Researcher: The target is a WXG100 family type VII secretion target from Micromonospora, possibly just one domain of it. The site is a mostly helical surface with a few loop residues, and the binder is a nanobody.

Target sequence: MARNPYTTAIINNLGIDAANLRNLAETHGFDSPIGQCADMIQSTIWEMQSAERAANDAVNKIREAAEQQAGNLTGTAGTYDASWLTTYAQRANEANQKITAGIERLTTFKRLLDVLLTNA

Starting nanobody: QVQLVESGGGLVQAGGSLRLSCAASGFTISNAYAHWYRQAPGKEREWVAAIFGFSGRTHYADSVKGRFTISRDNAKNTVYLQMNSLKPEDTAVYYCNVDNVEEDGSIVDYWGQGTQVTVSA

This is the structural model for those sequences.
Amino acid sequence: MARNPYTTAIINNLGIDAANLRNLAETHGFDSPIGQCADMIQSTIWEMQSAERAANDAVNKIREAAEQQAGNLTGTAGTYDASWLTTYAQRANEANQKITAGIERLTTFKRLLDVLLTNA
Amino acid sequence: QVQLVESGGGLVQAGGSLRLSCAASGFTISNAYAHWYRQAPGKEREWVAAIFGFSGRTHYADSVKGRFTISRDNAKNTVYLQMNSLKPEDTAVYYCNVDNVEEDGSIVDYWGQGTQVTVSA
Repeated sequence: MARNPYTTAIINNLGIDAANLRNLAETHGFDSPIGQCADMIQSTIWEMQSAERAANDAVNKIREAAEQQAGNLTGTAGTYDASWLTTYAQRANEANQKITAGIERLTTFKRLLDVLLTNA
Repeated sequence: QVQLVESGGGLVQAGGSLRLSCAASGFTISNAYAHWYRQAPGKEREWVAAIFGFSGRTHYADSVKGRFTISRDNAKNTVYLQMNSLKPEDTAVYYCNVDNVEEDGSIVDYWGQGTQVTVSA
């Protein structure tokens, strides 16, 4: 099952054949320009997947904490602490920034890979 | 069947060294984004180090940079964490985690059972 549907959609939209990256690196050599580009694409994909998972975790913690806090408001006079919300929202935002940077890198490396493969 | 088995934990005095191993079976470790995490009692799990990419790029948390080294042996399908200059605050259960890209493009992550590292003052 796809655990990172957002990253998967981005890979597909950019036309990146993730399953073929290792073959490209092995065929052309890991130290070749094509091999290094494939390695950078694969590395960027993994970094984005990690960030997507971090964002999902932060969102889940926000949901869980909000449900507990809502119960506290109905039973707890005047005690309200939402500092957890700021923490998890910041984690989610940081993860989204990493995903955005990853999209830019994938776009650049995919274009470079296409040029390298055309000239090979 | 995918398995990750950590080993190499134990009790060590501050300033000492340990080498953790994470042996993978059921998939190829070089196709994966491999991590070490740790969790001390009462604390959130903390990322420690990662090794990934076909060339074996490495990243470290600031708290361990310069003291810990992650590596892998693709022939043995194993990831290592060499821990030097250990401090009491390194005391934790250390977990191996891998993110593997399946042929259909999906990501499946796996966790080991953990190995205890205790650093005495």

Modeller: Every structure and binding effect here is a computational prediction, with nothing measured. Numbering runs sequentially along each chain, without an antibody scheme. Mutations are always in the binder, and each trial builds on the parent sequence, the best design so far.

Researcher: What does trial 1, Y33F+V101I+E103D+I107L, do?

Modeller: The starting nanobody has no reliable placement on the target, so these residues have no assignable contacts. The predicted effect is neutral. The variant is equally unplaced, and the parent sequence stays.

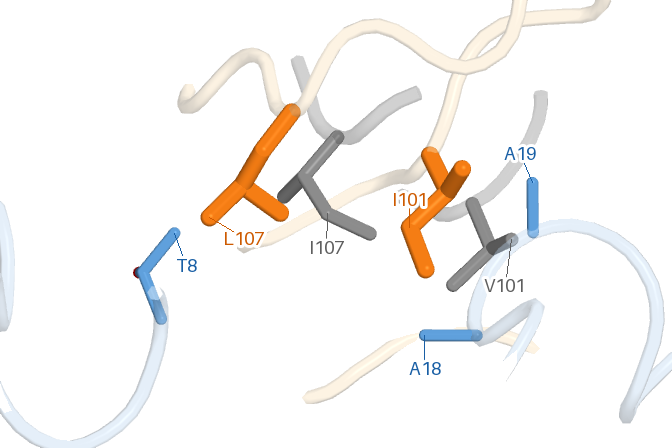
I107L and V101I near target Thr8, Ala18 and Ala19, with the old binder overlaid on the new pose, old side chains gray, new ones orange and target residues blue. Each close-up shows one of several predicted models, with close polar atoms joined by dashes; the text goes by what most predictions agree on, which may be fewer bonds.

Researcher: Trial 2 is F52N+V101I+I107L+V108A.

Modeller: Again there are no earlier contacts to compare. This ranks better and becomes the parent sequence. In CDR2, Asn52 hydrogen-bonds to target Asp39 and Ser43 and rests against Trp46. In CDR3, Ile101 meets target Ala18, Ile45 and Trp46, Leu107 meets Asn4, Thr7, Ile11, Ile45 and Gln49, and the Ala108 backbone hydrogen-bonds to Gln49. The two aliphatic side chains plausibly cover a hydrophobic patch, though both were also in trial 1, so no single mutation earns the credit.

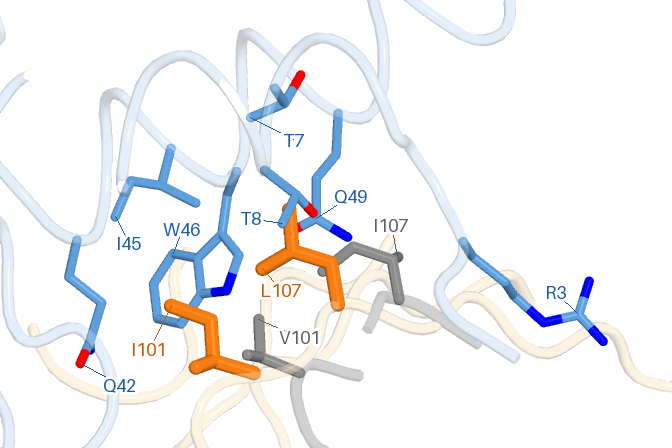
I107L and V101I with target Thr7, Ile45, Trp46 and Gln49.

Researcher: And trial 3, N52Y+D99I+I101T+E103I?

Modeller: Asn52 and Ile101 hold the contacts just described, Asp99 forms a salt bridge with target Arg53, and Glu103 grazes target Ala19. The predicted effect is strongly negative, with no dependable pose. Losing a charge pair and hydrophobic surface could both contribute.

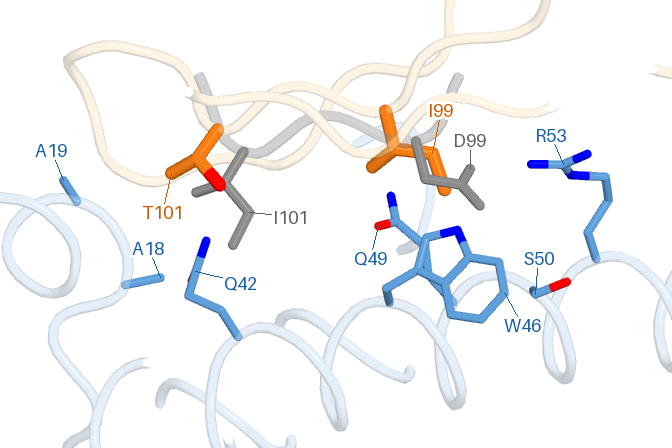
I101T and D99I with target Ala18, Trp46, Gln49 and Arg53.

Researcher: Trial 4 combines N31D+N52F+E103P+L107F.

Modeller: Asn31 in CDR1 hydrogen-bonds to target Arg22, and the other three sit as before. The combination is expected to reduce affinity. Asp31 gains a salt bridge to Arg22 and Pro103 stays peripheral, but Phe52 lacks the hydrogen bonds and Phe107 misses target Asn4 and Thr7. Those losses may outweigh the gain.

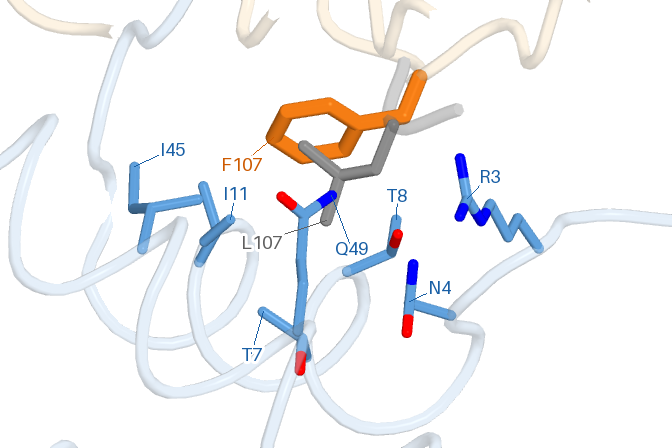
L107F with target Asn4, Thr7, Ile11 and Ile45.

Researcher: What about L107H alone, in trial 5?

Modeller: Leu107 lies against target Ile11, Ile45 and their polar neighbours. Histidine ranks far worse, leaving the binder without a credible placement. A polar ring probably suits those isoleucines poorly.

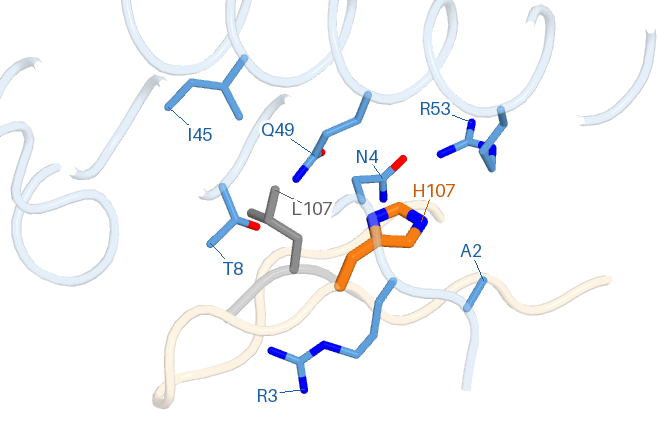
L107H with target Asn4, Ile45 and Gln49.

Researcher: Trial 6 is R57P+I101L.

Modeller: Arg57 in CDR2 pairs with target Asp39, while Ile101 touches target Ala18, Ile45 and Trp46. The predicted effect is very negative, and the pose becomes uncertain. Proline removes a charge and constrains the backbone, while leucine branches differently, so either could be responsible.

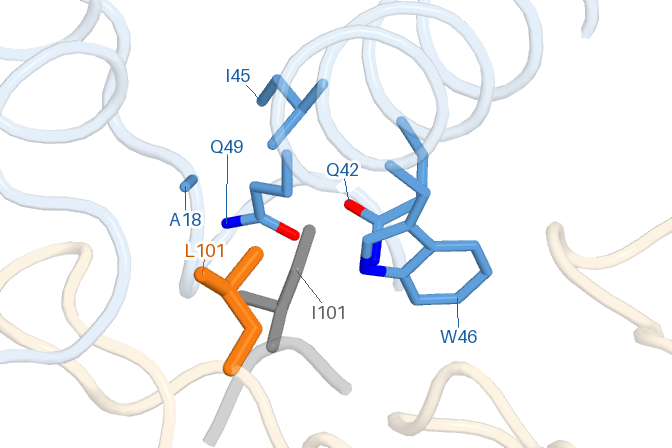
I101L with target Ala18, Ile45 and Trp46.

Researcher: How does trial 7, A32V+N52F+R57S+D109L, fare?

Modeller: Ala32 brushes target Trp46, Asn52 and Arg57 both engage target Asp39, and Asp109 pairs with target Arg3. It ranks much worse, with no trustworthy complex. Removing several polar links together is a likely cause.

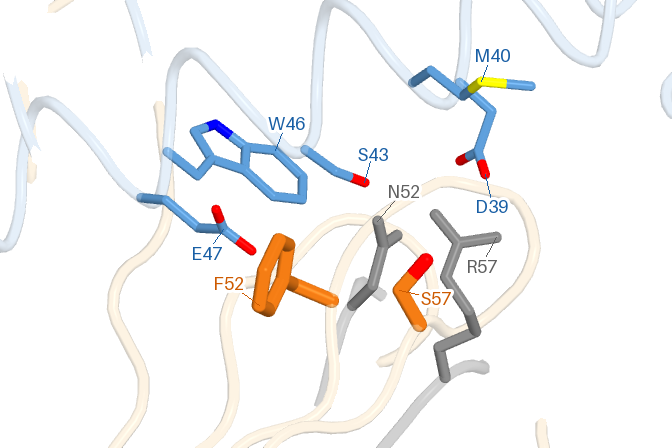
N52F and R57S with target Asp39, Ser43 and Trp46.

Researcher: Trial 8 tests L107G.

Modeller: This is again the leucine against target Ile11 and Ile45. Glycine is expected to reduce affinity sharply, and no firm pose remains. It leaves that patch uncovered and may loosen the loop.

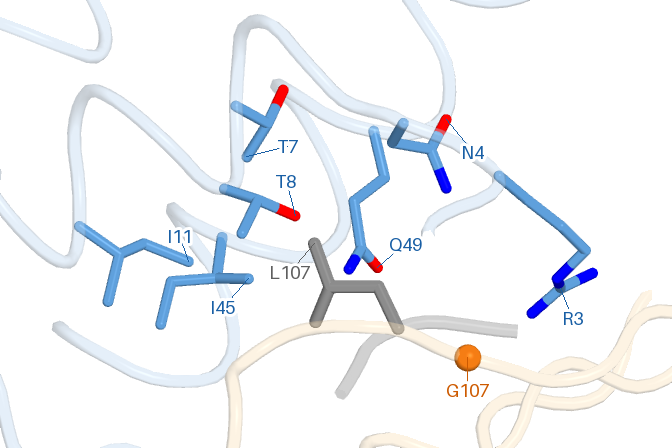
L107G with target Thr7, Ile11 and Ile45.

Researcher: And F54R, in trial 9?

Modeller: Phe54 in CDR2 lies against target Ala25, Phe30 and Asp39. The predicted effect is positive, making this the parent sequence. Arg54 keeps contact with Phe30 and adds a salt bridge to Asp39, which Arg57 gives up. Arginine probably suits a spot with both an aromatic ring and an acid. Elsewhere, binder Tyr37 gains a hydrogen bond to target Arg53, while Asn31 loses its bond to target Arg22.

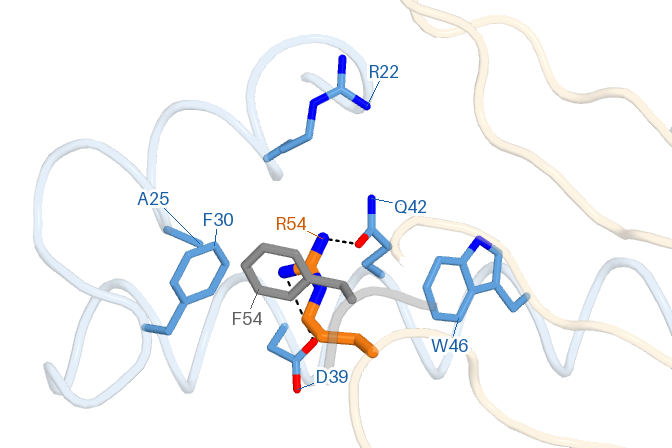
F54R with target Ala25, Phe30 and Asp39.

Researcher: Trial 10 is N31I+A32L+R54K+N97L.

Modeller: Asn31 touches target Arg22, Ala32 skims Trp46, Arg54 pairs with Asp39, and Asn97 hydrogen-bonds to Arg53. The variant ranks far worse and cannot be placed reliably. Lysine keeps the charge, but three hydrophobic replacements arrive with it, so the cause is unresolved.

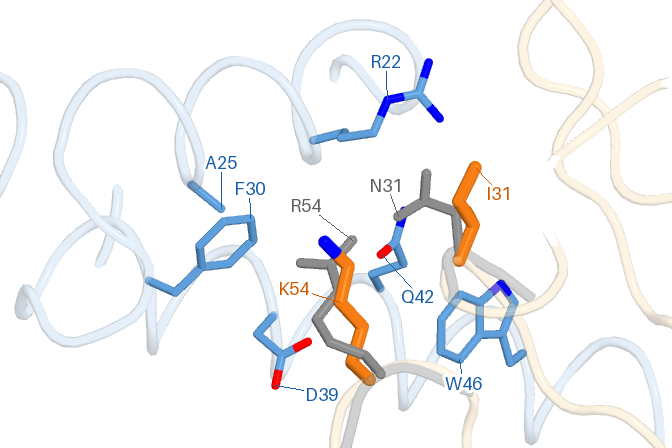
R54K and N31I overlaid on the earlier design's pose, with target Arg22, Phe30 and Asp39.

Researcher: What does I101L do by itself, in trial 11?

Modeller: Ile101 now contacts target Ala18, Gln42, Ile45 and Trp46. The mutation is expected to reduce affinity greatly, with no convincing pose. Since leucine has the same size and similar hydrophobicity, shape probably matters here.

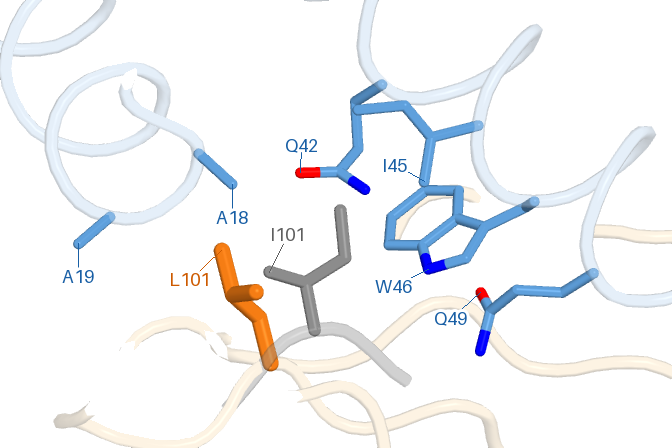
I101L with target Ala18, Gln42, Ile45 and Trp46.

Researcher: Trial 12 pairs R54I+A108S.

Modeller: Arg54 has its salt bridge to target Asp39, and Ala108 its backbone bond to target Gln49. The predicted effect is negative. Ile54 touches more residues, adding target Leu21, Arg22 and a backbone bond to Gln42, but Ser108 only skims target Arg3 and Gln49. The extra contact apparently fails to compensate for the two lost links.

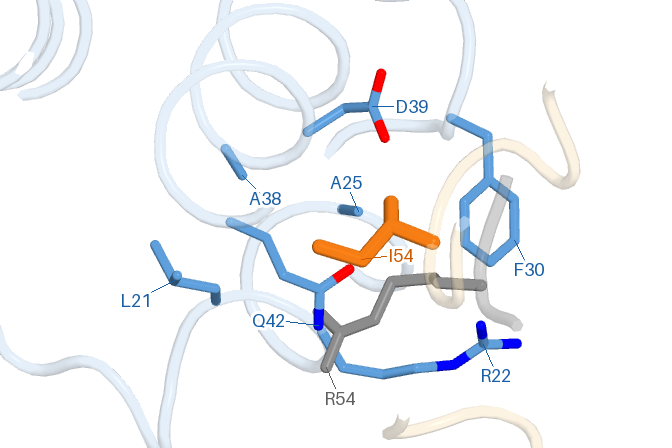
R54I with target Leu21, Phe30, Asp39 and Gln42, the old binder overlaid on the new pose.

Researcher: And trial 13, I101R?

Modeller: Ile101 sits among target Ala18, Ile45 and Trp46. Arginine ranks much worse, and the placement becomes unreliable. A long, charged side chain is probably a poor match for this largely nonpolar spot.

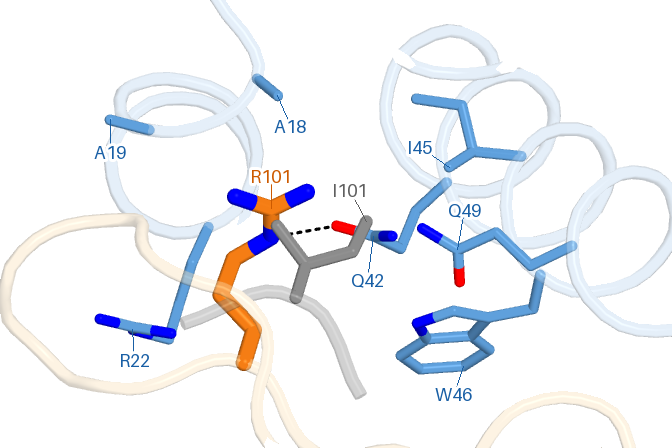
I101R with target Ala18, Ile45 and Trp46.

Researcher: Trial 14 is N100K+E103D.

Modeller: Both CDR3 residues make only glancing contact, Asn100 with target Trp46 and Gln49, and Glu103 with target Ala19 and Arg22. The pair is expected to enhance affinity greatly and becomes the parent sequence. Lys100 hydrogen-bonds to Gln49 through its backbone, and Asp103 forms a salt bridge with Arg22. These links may anchor the loop, though their contributions cannot be separated, and the contacts don't explain a need for lysine's side chain.

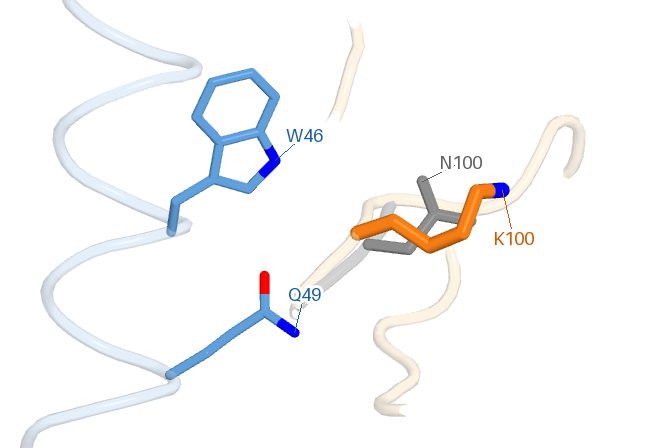
N100K with target Trp46 and Gln49.

Researcher: What about S30R+D104Y, in trial 15?

Modeller: Ser30 is just within reach of target Trp46, and Asp104 of target Ala19. The predicted effect is strongly negative, with no settled pose. Such faint contacts don't explain it, although both replacements add bulk.

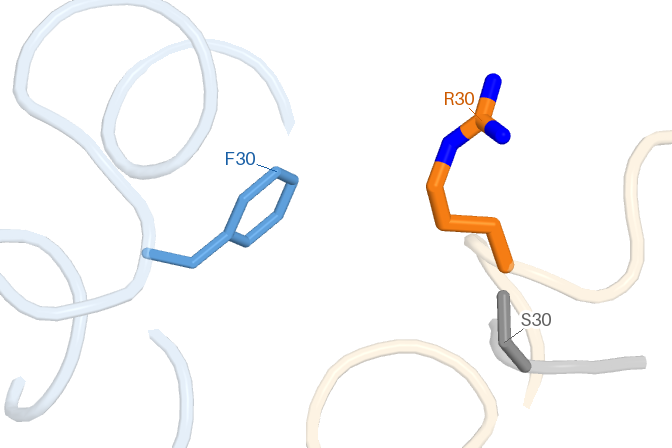
S30R with target Phe30.

Researcher: Trial 16 is A32W+D104Y.

Modeller: Ala32 grazes target Trp46, and Asp104 grazes target Ala19. This ranks far worse, again without a reliable placement. D104Y is common to this trial and the previous one, which makes it suspect, but tryptophan could also crowd the interface.

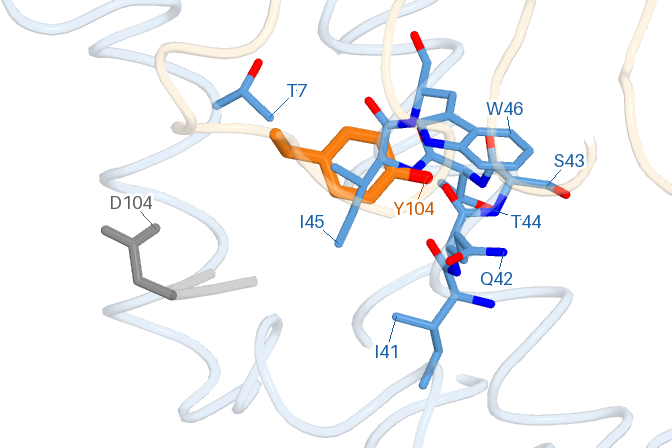
D104Y overlaid on the earlier design's pose, with target Gln42, Ile45 and Trp46.

Researcher: And trial 17, N52T+I101V+A108F+D109E?

Modeller: Asn52 hydrogen-bonds to target Ser43, Ile101 touches Ala18, Gln42 and Ile45, the Ala108 backbone bonds to Gln49, and Asp109 pairs with Arg3 and Arg53. The set is expected to reduce affinity markedly, and the pose turns doubtful. Three mutations are chemically mild, but altered reach and the bulk of Phe108 may disturb the fit.

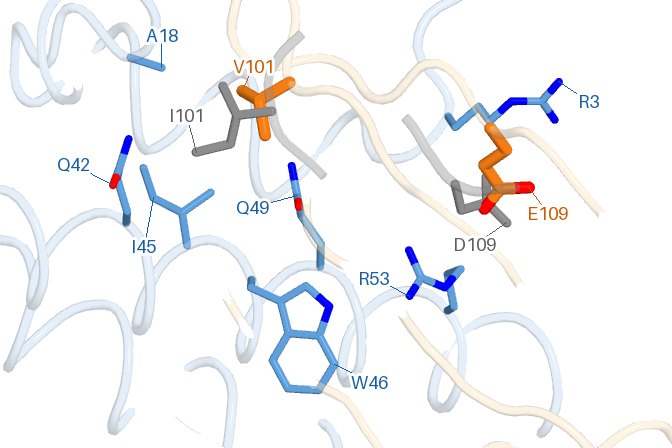
I101V and D109E with target Arg3, Ala18, Ile45 and Arg53.

Researcher: Which design is best overall?

Modeller: The one from trial 14, carrying F52N+F54R+N100K+V101I+E103D+I107L+V108A. It ranks far better than the start and has a confidently predicted interface.

Final sequence: QVQLVESGGGLVQAGGSLRLSCAASGFTISNAYAHWYRQAPGKEREWVAAINGRSGRTHYADSVKGRFTISRDNAKNTVYLQMNSLKPEDTAVYYCNVDKIEDDGSLADYWGQGTQVTVSA

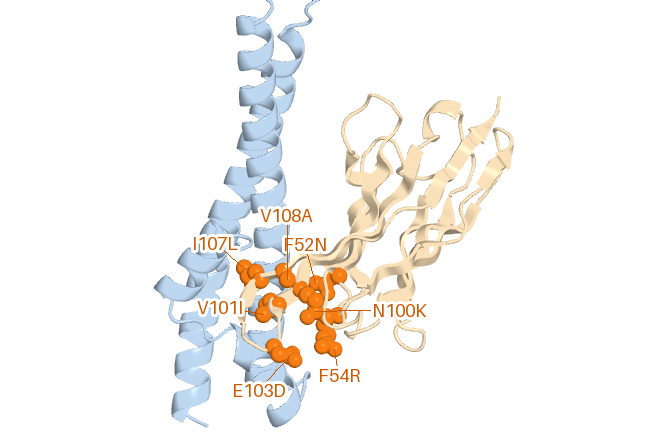
The final complex, with the target pale blue, the binder pale orange and side chains that differ from the start as orange spheres.

Researcher: So what does this target want from a binder?

Modeller: The predictions favor a well-fitted aliphatic centre, with binder Ile101 and Leu107 covering target Ala18, Ile11 and Ile45. They also favor arginine at binder position 54, against target Phe30 and Asp39. Single mutations support all three choices.

The surrounding contacts are less well isolated. Binder Asp99, Asp103 and Asp109 meet target Arg53, Arg22 and Arg3. Binder Asn52 hydrogen-bonds to target Ser43 and joins binder Tyr33 against Trp46, while the backbone at 100 and 108 holds target Gln49. The framework helps too, with binder Tyr37 bonding to target Arg53 and binder Glu44 pairing with target Arg91.

The predictions disfavor leucine or arginine at 101, and histidine or glycine at 107. More tentatively, they argue against trading the polar links for hydrophobic contact or adding bulk at binder positions 30, 32 and 104.